The target is a DUF86 domain-containing protein.

Target sequence: MKRSIDLFISDILENVVLIEESTSKIKKEGLSSDRDLRDATVRRLEIIGEAVKNIPDSFRKLYPNVSWRKIAGFRDIVIHAYFRIDTDIIWNVIKEDIPDLKRKILKIKQDLEK

Starting minibinder sequence: MTPQQRRDVERAFTAVVEKILADEDEDESEEEREREIAALFAELDRLLEAAGGGDFDIFSFFFSYVSQ

Structure prediction before any mutation:
């Protein structure tokens, strides 16, 4: 079955929410001490980046306020340089980038539902 | 790391980032793209190892680059 843009947007939102739910009550030290949580968070970030790569450029250009390049590029670097990613990088993504992305994806999802 | 080594590492990483961020070429398969990216990372890793390895922060460099 061919995936639609709506399904990819939903995949992004779902994984953003899962990251937030799993990390909302911890401090950075909790992320440092929990390898399963770090690995799960990185995998969710990879899924987000993969979904972005499946969205056509013509659609992405309708939403230039989303950092599509950063999201897809981060996934590619993680795949090739996983051993260089550390807790500080993951934590900054969770705290700085994820809330902004969630807000923007919710807007896109609302637009698609019209 | 010497200044020359740092310039070489930065140039190799810029090639990685430019390939990653380039518009996808419909004539290039995903497998071909992944092989080229892996080769560019292999060259970067070689330069980092020759320079003593450890003080280049690839993720900070990437985030700085995409913020331009």
């Amino acid at each position: 079955m061919k995936r639609s843009i709506d399904l990819f947007i939903s995949d992004i939102l779902e994984n953003v929410v899962l990251i937030e739910e799993s990390t909302s009550k911890i401090k950075k030290e909790g992320l440092s001490s929990d390898r399963d949580l770090r690995d799960a968070t990185v995998r969710r970030l990879e899924i987000i980046g993969e979904a972005v790569k499946n969205i056509p450029d013509s659609f992405r250009k309708l939403y230039p306020n989303v950092s599509w390049r950063k999201i897809a590029g981060f996934r590619d670097i993680v795949i090739h340089a996983y051993f260089r990613i550390d807790t500080d990088i993951i934590w900054n993504v969770i705290k700085e980038d994820i809330p902004d992305l969630k807000r923007k994806i919710l807007k896109i999802k609302q637009d698609l539902e019209k | 790391m010497t200044p020359q080594q740092r310039r070489d590492v930065e140039r190799a990483f810029t090639a990685v980032v430019e390939k990653i961020l380039a518009d996808e070429d419909e004539d290039e398969s995903e497998e071909e793209r992944e092989r080229e990216i892996a080769a560019l990372f292999a060259e970067l890793d070689r330069l980092l190892e020759a320079a003593g390895g450890g003080d280049f922060d690839i993720f900070s460099f990437f985030f700085s680059y995409v913020s331009q």

All structures and outcomes described here are computed predictions, not experimental measurements.

The R33Q, I37Y variant is predicted to be a weaker binder than the starting sequence, which serves as the initial working design. Before the swaps, binder R33 forms a salt bridge with target D76 near the like-charged target K53, and binder I37 rests against target H80. The variant has no reliably modelled pose, and the effects of the two swaps cannot be separated.

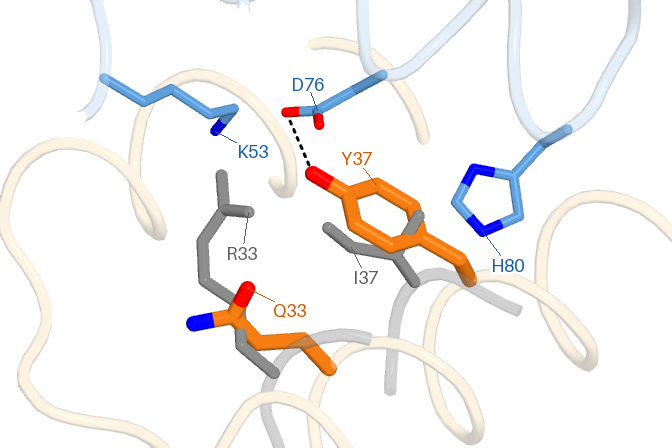
R33Q and I37Y beside target K53, D76 and H80, with old side chains gray, new ones orange and target residues blue. These views use one predicted model apiece and draw its polar contacts as dashes; the text counts only contacts that most of the models share.

The binder is changed by I20H, and predicted binding is impaired. Binder I20 lies against target G73 and D76, whereas the histidine variant cannot be placed with confidence. A polar ring probably suits the surface over a glycine less well than an aliphatic group does.

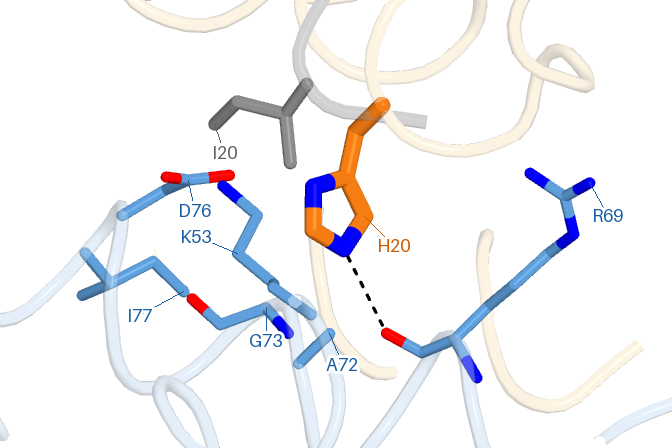
I20H near target G73, D76 and I77.

The I20K, E30D variant is predicted to associate less readily than the working design. Binder E30 only grazes target K53, so replacing the packed I20 with a charge is the likelier cause, although the paired swaps and an uncertain pose leave this open.

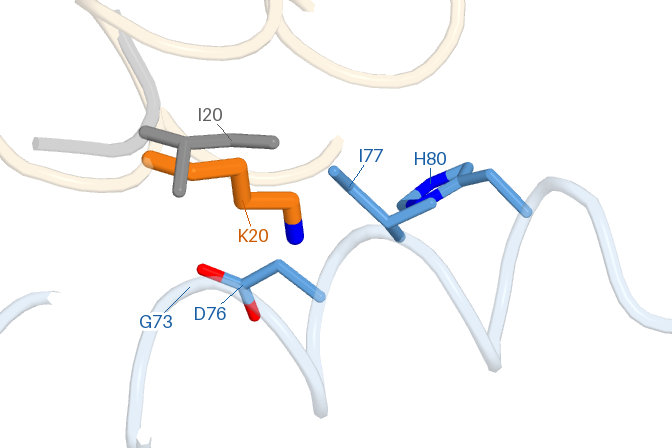
I20K laid onto the earlier pose, with target G73, D76, I77 and H80.

The E30R variant, modelled in complex with the target, seemingly binds about as well as the working design and is not retained. The arginine gains a salt bridge with target E50 but approaches target R75, so attraction and repulsion may cancel.

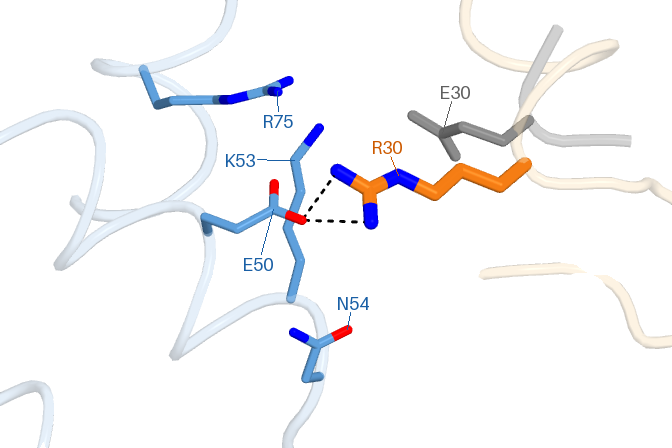
E30R among target E50, K53, N54 and R75.

The I20V variant is predicted to be a stronger binder and becomes the working design. Valine keeps the first helix against target G73 and D76 and adds target I77. Binder I58 also shifts from target R84 to I77, and binder F62 reaches target K70. The shorter hydrophobic side chain may let the helices settle more closely.

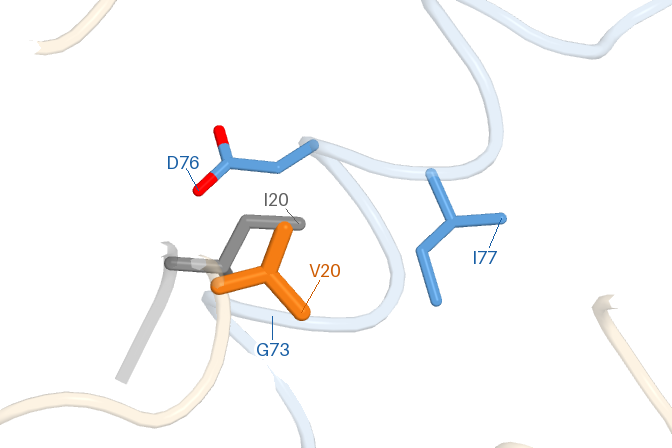
I20V with target G73, D76 and I77.

The binder is changed by I58A, and a large impairment of predicted binding follows. Binder I58, in the third helix, leans on target I77. With alanine no dependable pose emerges, suggesting that a methyl group is too small to maintain this packing.

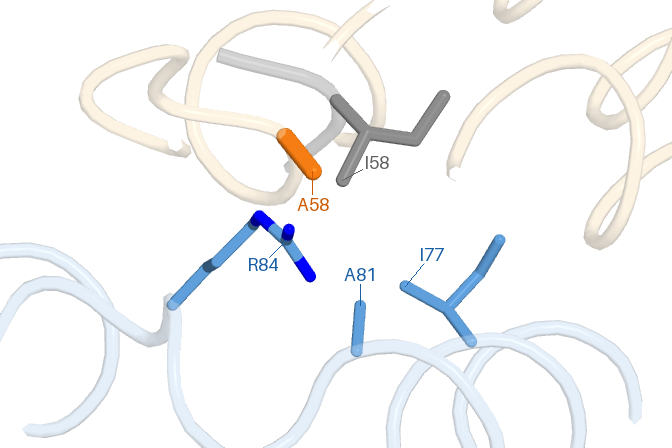
I58A near target I77, A81 and R84.

The V20R variant is expected to associate far less readily than the working design, and its placement is uncertain. Although target D76 offers an opposite charge, the space that valine occupies against target G73 and I77 probably cannot accommodate a long, charged side chain.

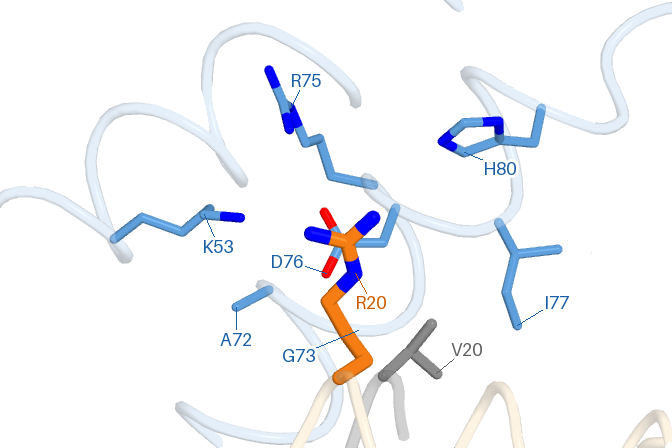
V20R laid onto the earlier pose, near target G73, D76 and I77.

The L21E variant, modelled with the target, is seemingly a much weaker binder. Binder L21 lies along target R69. Glutamate could in principle pair with that arginine, but no convincing pose results, so nonpolar contact with the arginine's stalk may matter more than charge.

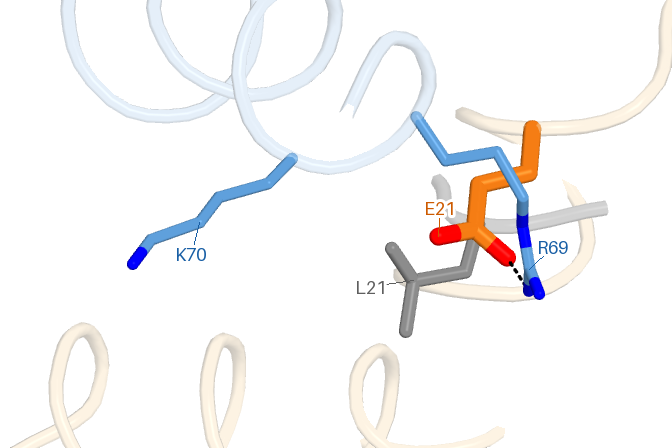
L21E beside target R69 and K70.

The F62N variant is predicted to be a far weaker binder than the working design. Binder F62 spans target K70, G73, F74 and I77. The variant has no trustworthy pose, plausibly because a small amide cannot cover this largely nonpolar patch.

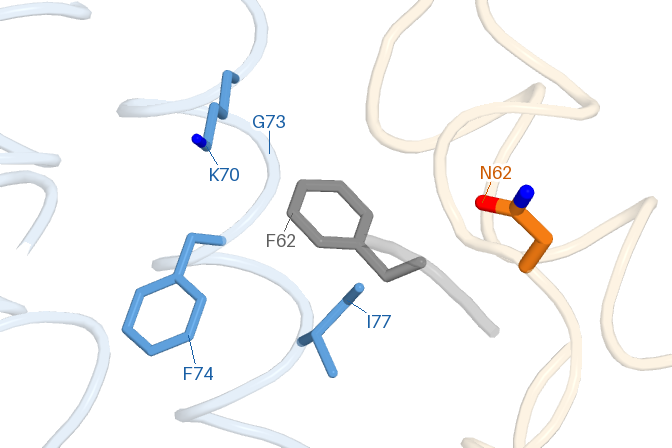
F62N laid onto the earlier pose, with target K70, G73, F74 and I77.

The binder is changed by V20E and R33Q. Predicted binding is severely impaired, and the pose is unresolved. Both original residues touch target D76, so the pair may bring a negative charge toward it while removing its salt-bridge partner. Neither swap is isolated here.

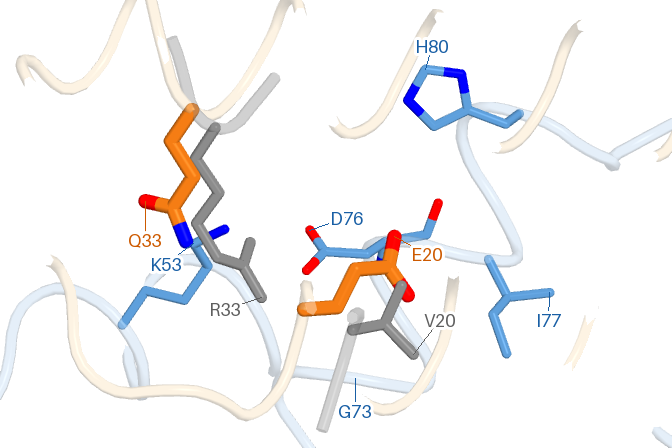
V20E and R33Q laid onto the earlier pose, near target K53, G73, D76 and I77.

The F13A variant is predicted to associate far more readily and becomes the working design. Neither residue at this first-helix position makes steady contact with the target, and the only gain is between binder F63 and target I89. The contacts do not explain so large an effect, though removing the ring may alter how the binder's own helices pack.

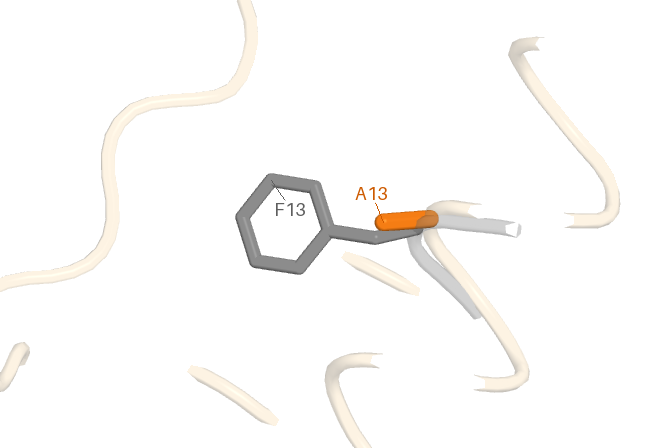
F13A, with no target residue close enough to be drawn.

The S60R variant, modelled in the complex, is seemingly no different as a binder and is set aside. Serine scarcely reaches target I89, whereas arginine packs against it and forms salt bridges with target D86 and D88. However, binder D57 now sits near the like-charged target D86, which may offset these gains.

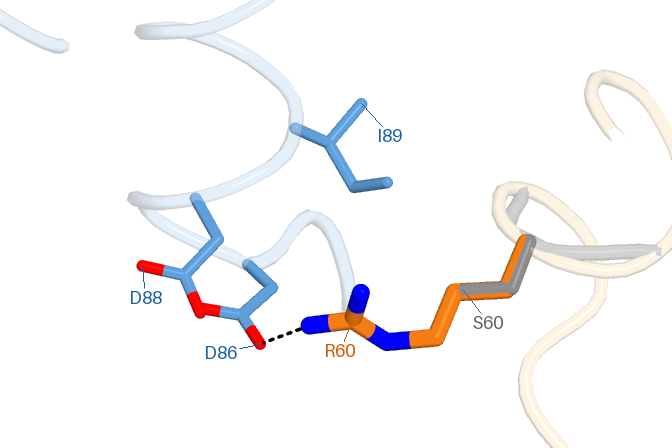
S60R with target D86, D88 and I89.

The I37L variant is about equal to the working design in predicted binding, and isoleucine stays. Both isomers contact target D76 and H80 from the second helix, suggesting that the exact branching matters little here.

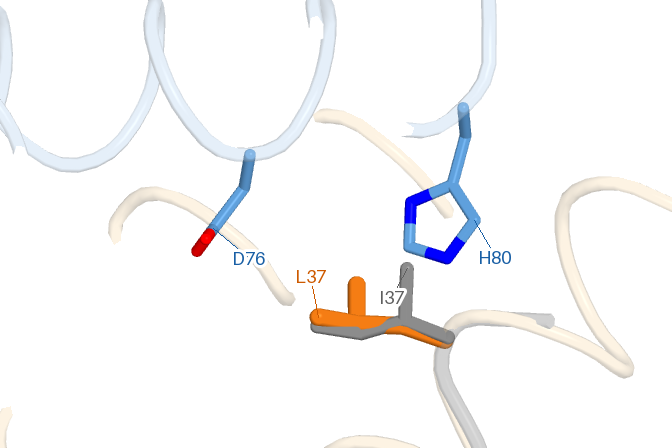
I37L beside target D76 and H80.

The binder is changed by A22E, with no net effect on predicted binding, so the swap is dropped. Either residue at this loop position only brushes target R69, and no salt bridge forms. An added contact between binder F63 and target V93 brings no evident benefit.

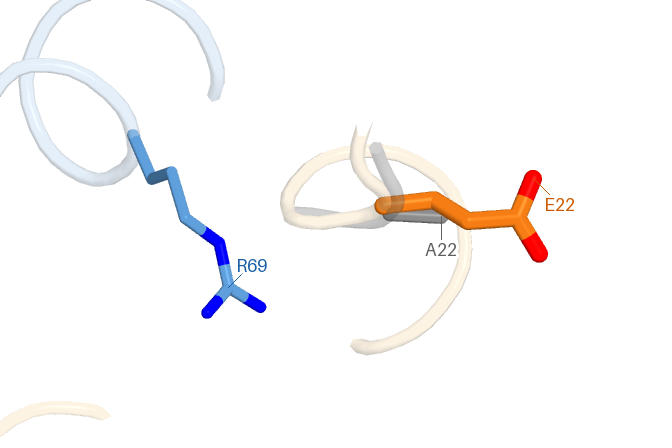
A22E near target R69.

The F59N, F62R variant is expected to associate far less readily than the working design. Binder F59 nestles among target F74, I77, V78, A81, R84, I85 and I89, and binder F62 covers the adjoining patch. Replacing both rings with polar groups probably dismantles the hydrophobic centre of the interface, and the complex cannot be modelled reliably.

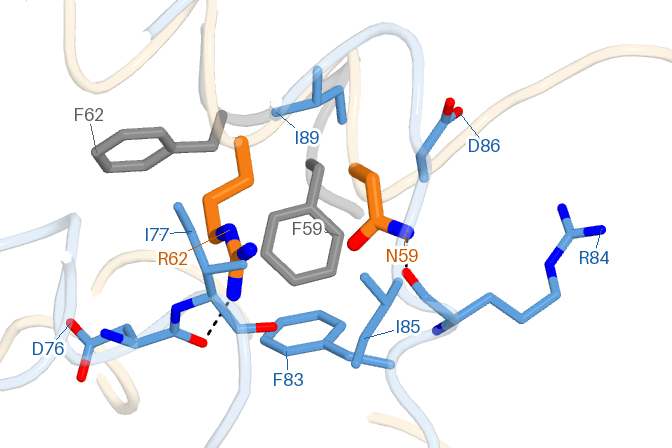
F59N and F62R with target residues including I77, R84, I85 and I89.

The D57N, S60R variant, modelled with the target, is seemingly a stronger binder, and both swaps enter the working design. Binder D57 makes only marginal contact with target R84 and I89, whereas N57 hydrogen-bonds from its loop to the R84 backbone. Binder R60 forms a salt bridge with target D86, and binder F63 trades target I89 for V93. Because S60R alone makes little difference, D57N appears to matter, by itself or together with the arginine, perhaps by also relieving repulsion from target D86.

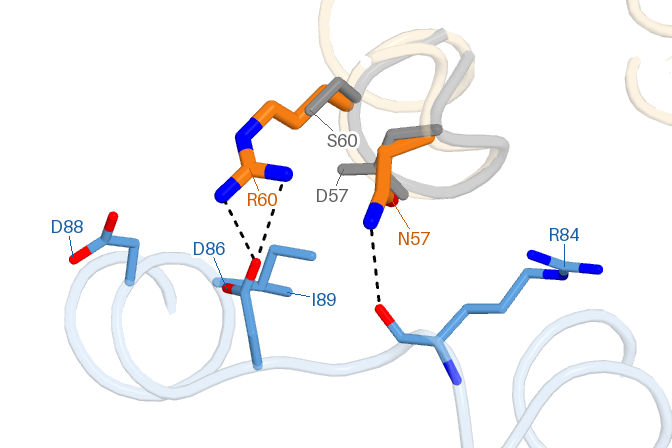
D57N and S60R with target R84, D86, D88 and I89.

The L21F, I58F variant is predicted to be a much weaker binder than the working design. The new rings still touch target R69 and I77, respectively, but binder position 21 loses its backbone hydrogen bond to R69. Also lost are the salt bridge from binder D23 to target R69 and the packing of binder V20 and F62 against target I77 and K70, respectively. Extra bulk at either site may pry neighbouring contacts apart.

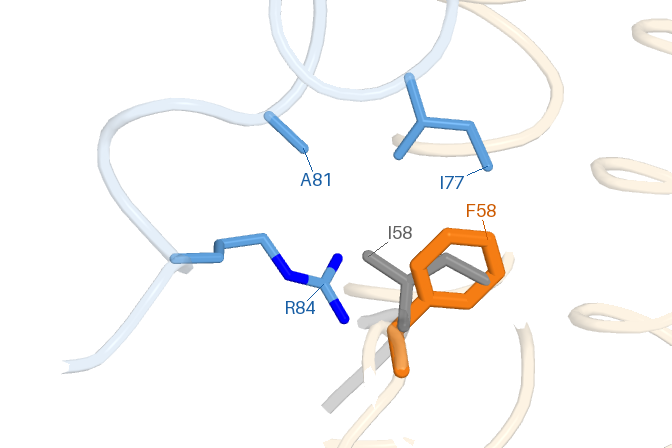
I58F near target I77, A81 and R84.

The binder is changed by F62Q, and what follows is a steep fall in predicted binding. The ring that covers target K70, G73, F74 and I77 is gone, and no well-defined pose remains. Glutamine fares poorly despite being longer than asparagine, which points to a need for broad nonpolar surface.

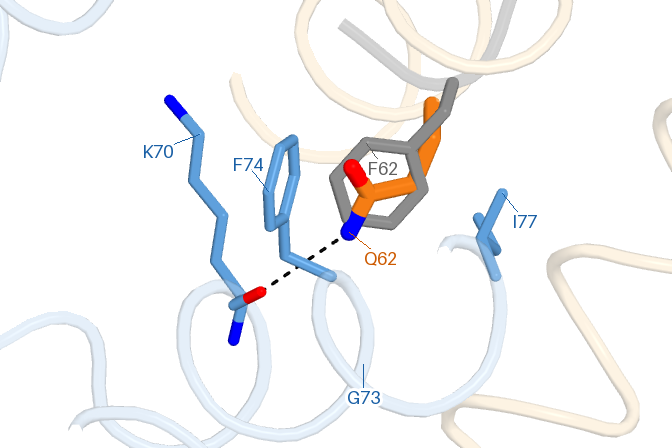
F62Q with target K70, G73, F74 and I77.

The F59W variant is predicted to associate far less readily than the working design. Tryptophan keeps the phenylalanine's target neighbours and adds a hydrogen bond to the backbone of target A81. Binder F63 gains target I89, while binder I58 loses target I77. These contacts do not readily explain the size of the drop, although the larger ring may crowd the site.

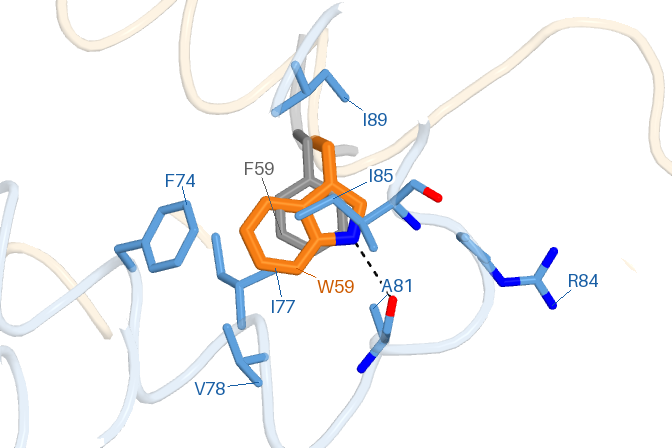
F59W among target F74, I77, V78, A81, R84, I85 and I89.

The best design overall carries F13A, I20V, D57N and S60R. It is predicted to bind far better than the starting sequence, and its interface is modelled with confidence.

Final sequence: MTPQQRRDVERAATAVVEKVLADEDEDESEEEREREIAALFAELDRLLEAAGGGDFNIFRFFFSYVSQ

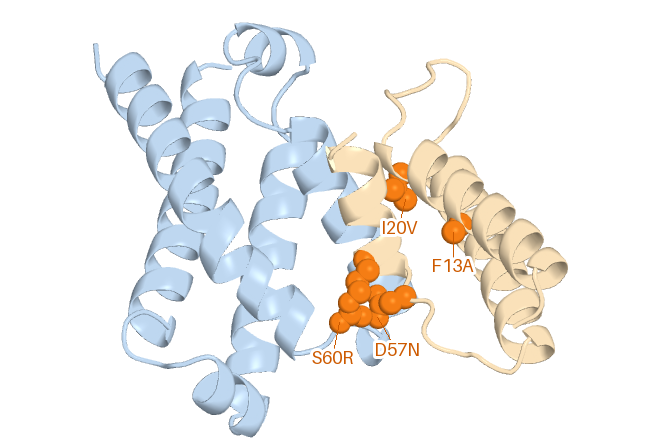
The whole final complex, with the target pale blue, the binder pale orange and the side chains that differ from the start as orange spheres.

The predictions favor a binder whose third helix lays hydrophobic side chains over the surface around target G73, F74 and I77. Isoleucine at binder position 58 and phenylalanine at 59 and 62 appear to carry this contact, flanked by the unvaried F63 and V66. On the binder's first helix, they favor a compact valine at 20, leucine at 21 against target R69, and alanine over phenylalanine at 13, away from direct contact. Either isoleucine or leucine serves at binder position 37.

Around this centre, the favored design combines a neutral hydrogen-bonding residue at binder position 57 with arginine at 60, facing target R84 and D86. It also has salt bridges from binder D23, R33 and D45 to target R69, D76 and R84, respectively. The predictions argue against polar or charged side chains at binder positions 20 and 62, glutamate at 21, alanine at 58, tryptophan at 59, and phenylalanine at 21 and 58 together. An added salt bridge at the rim offers little predicted benefit when it also brings like charges close.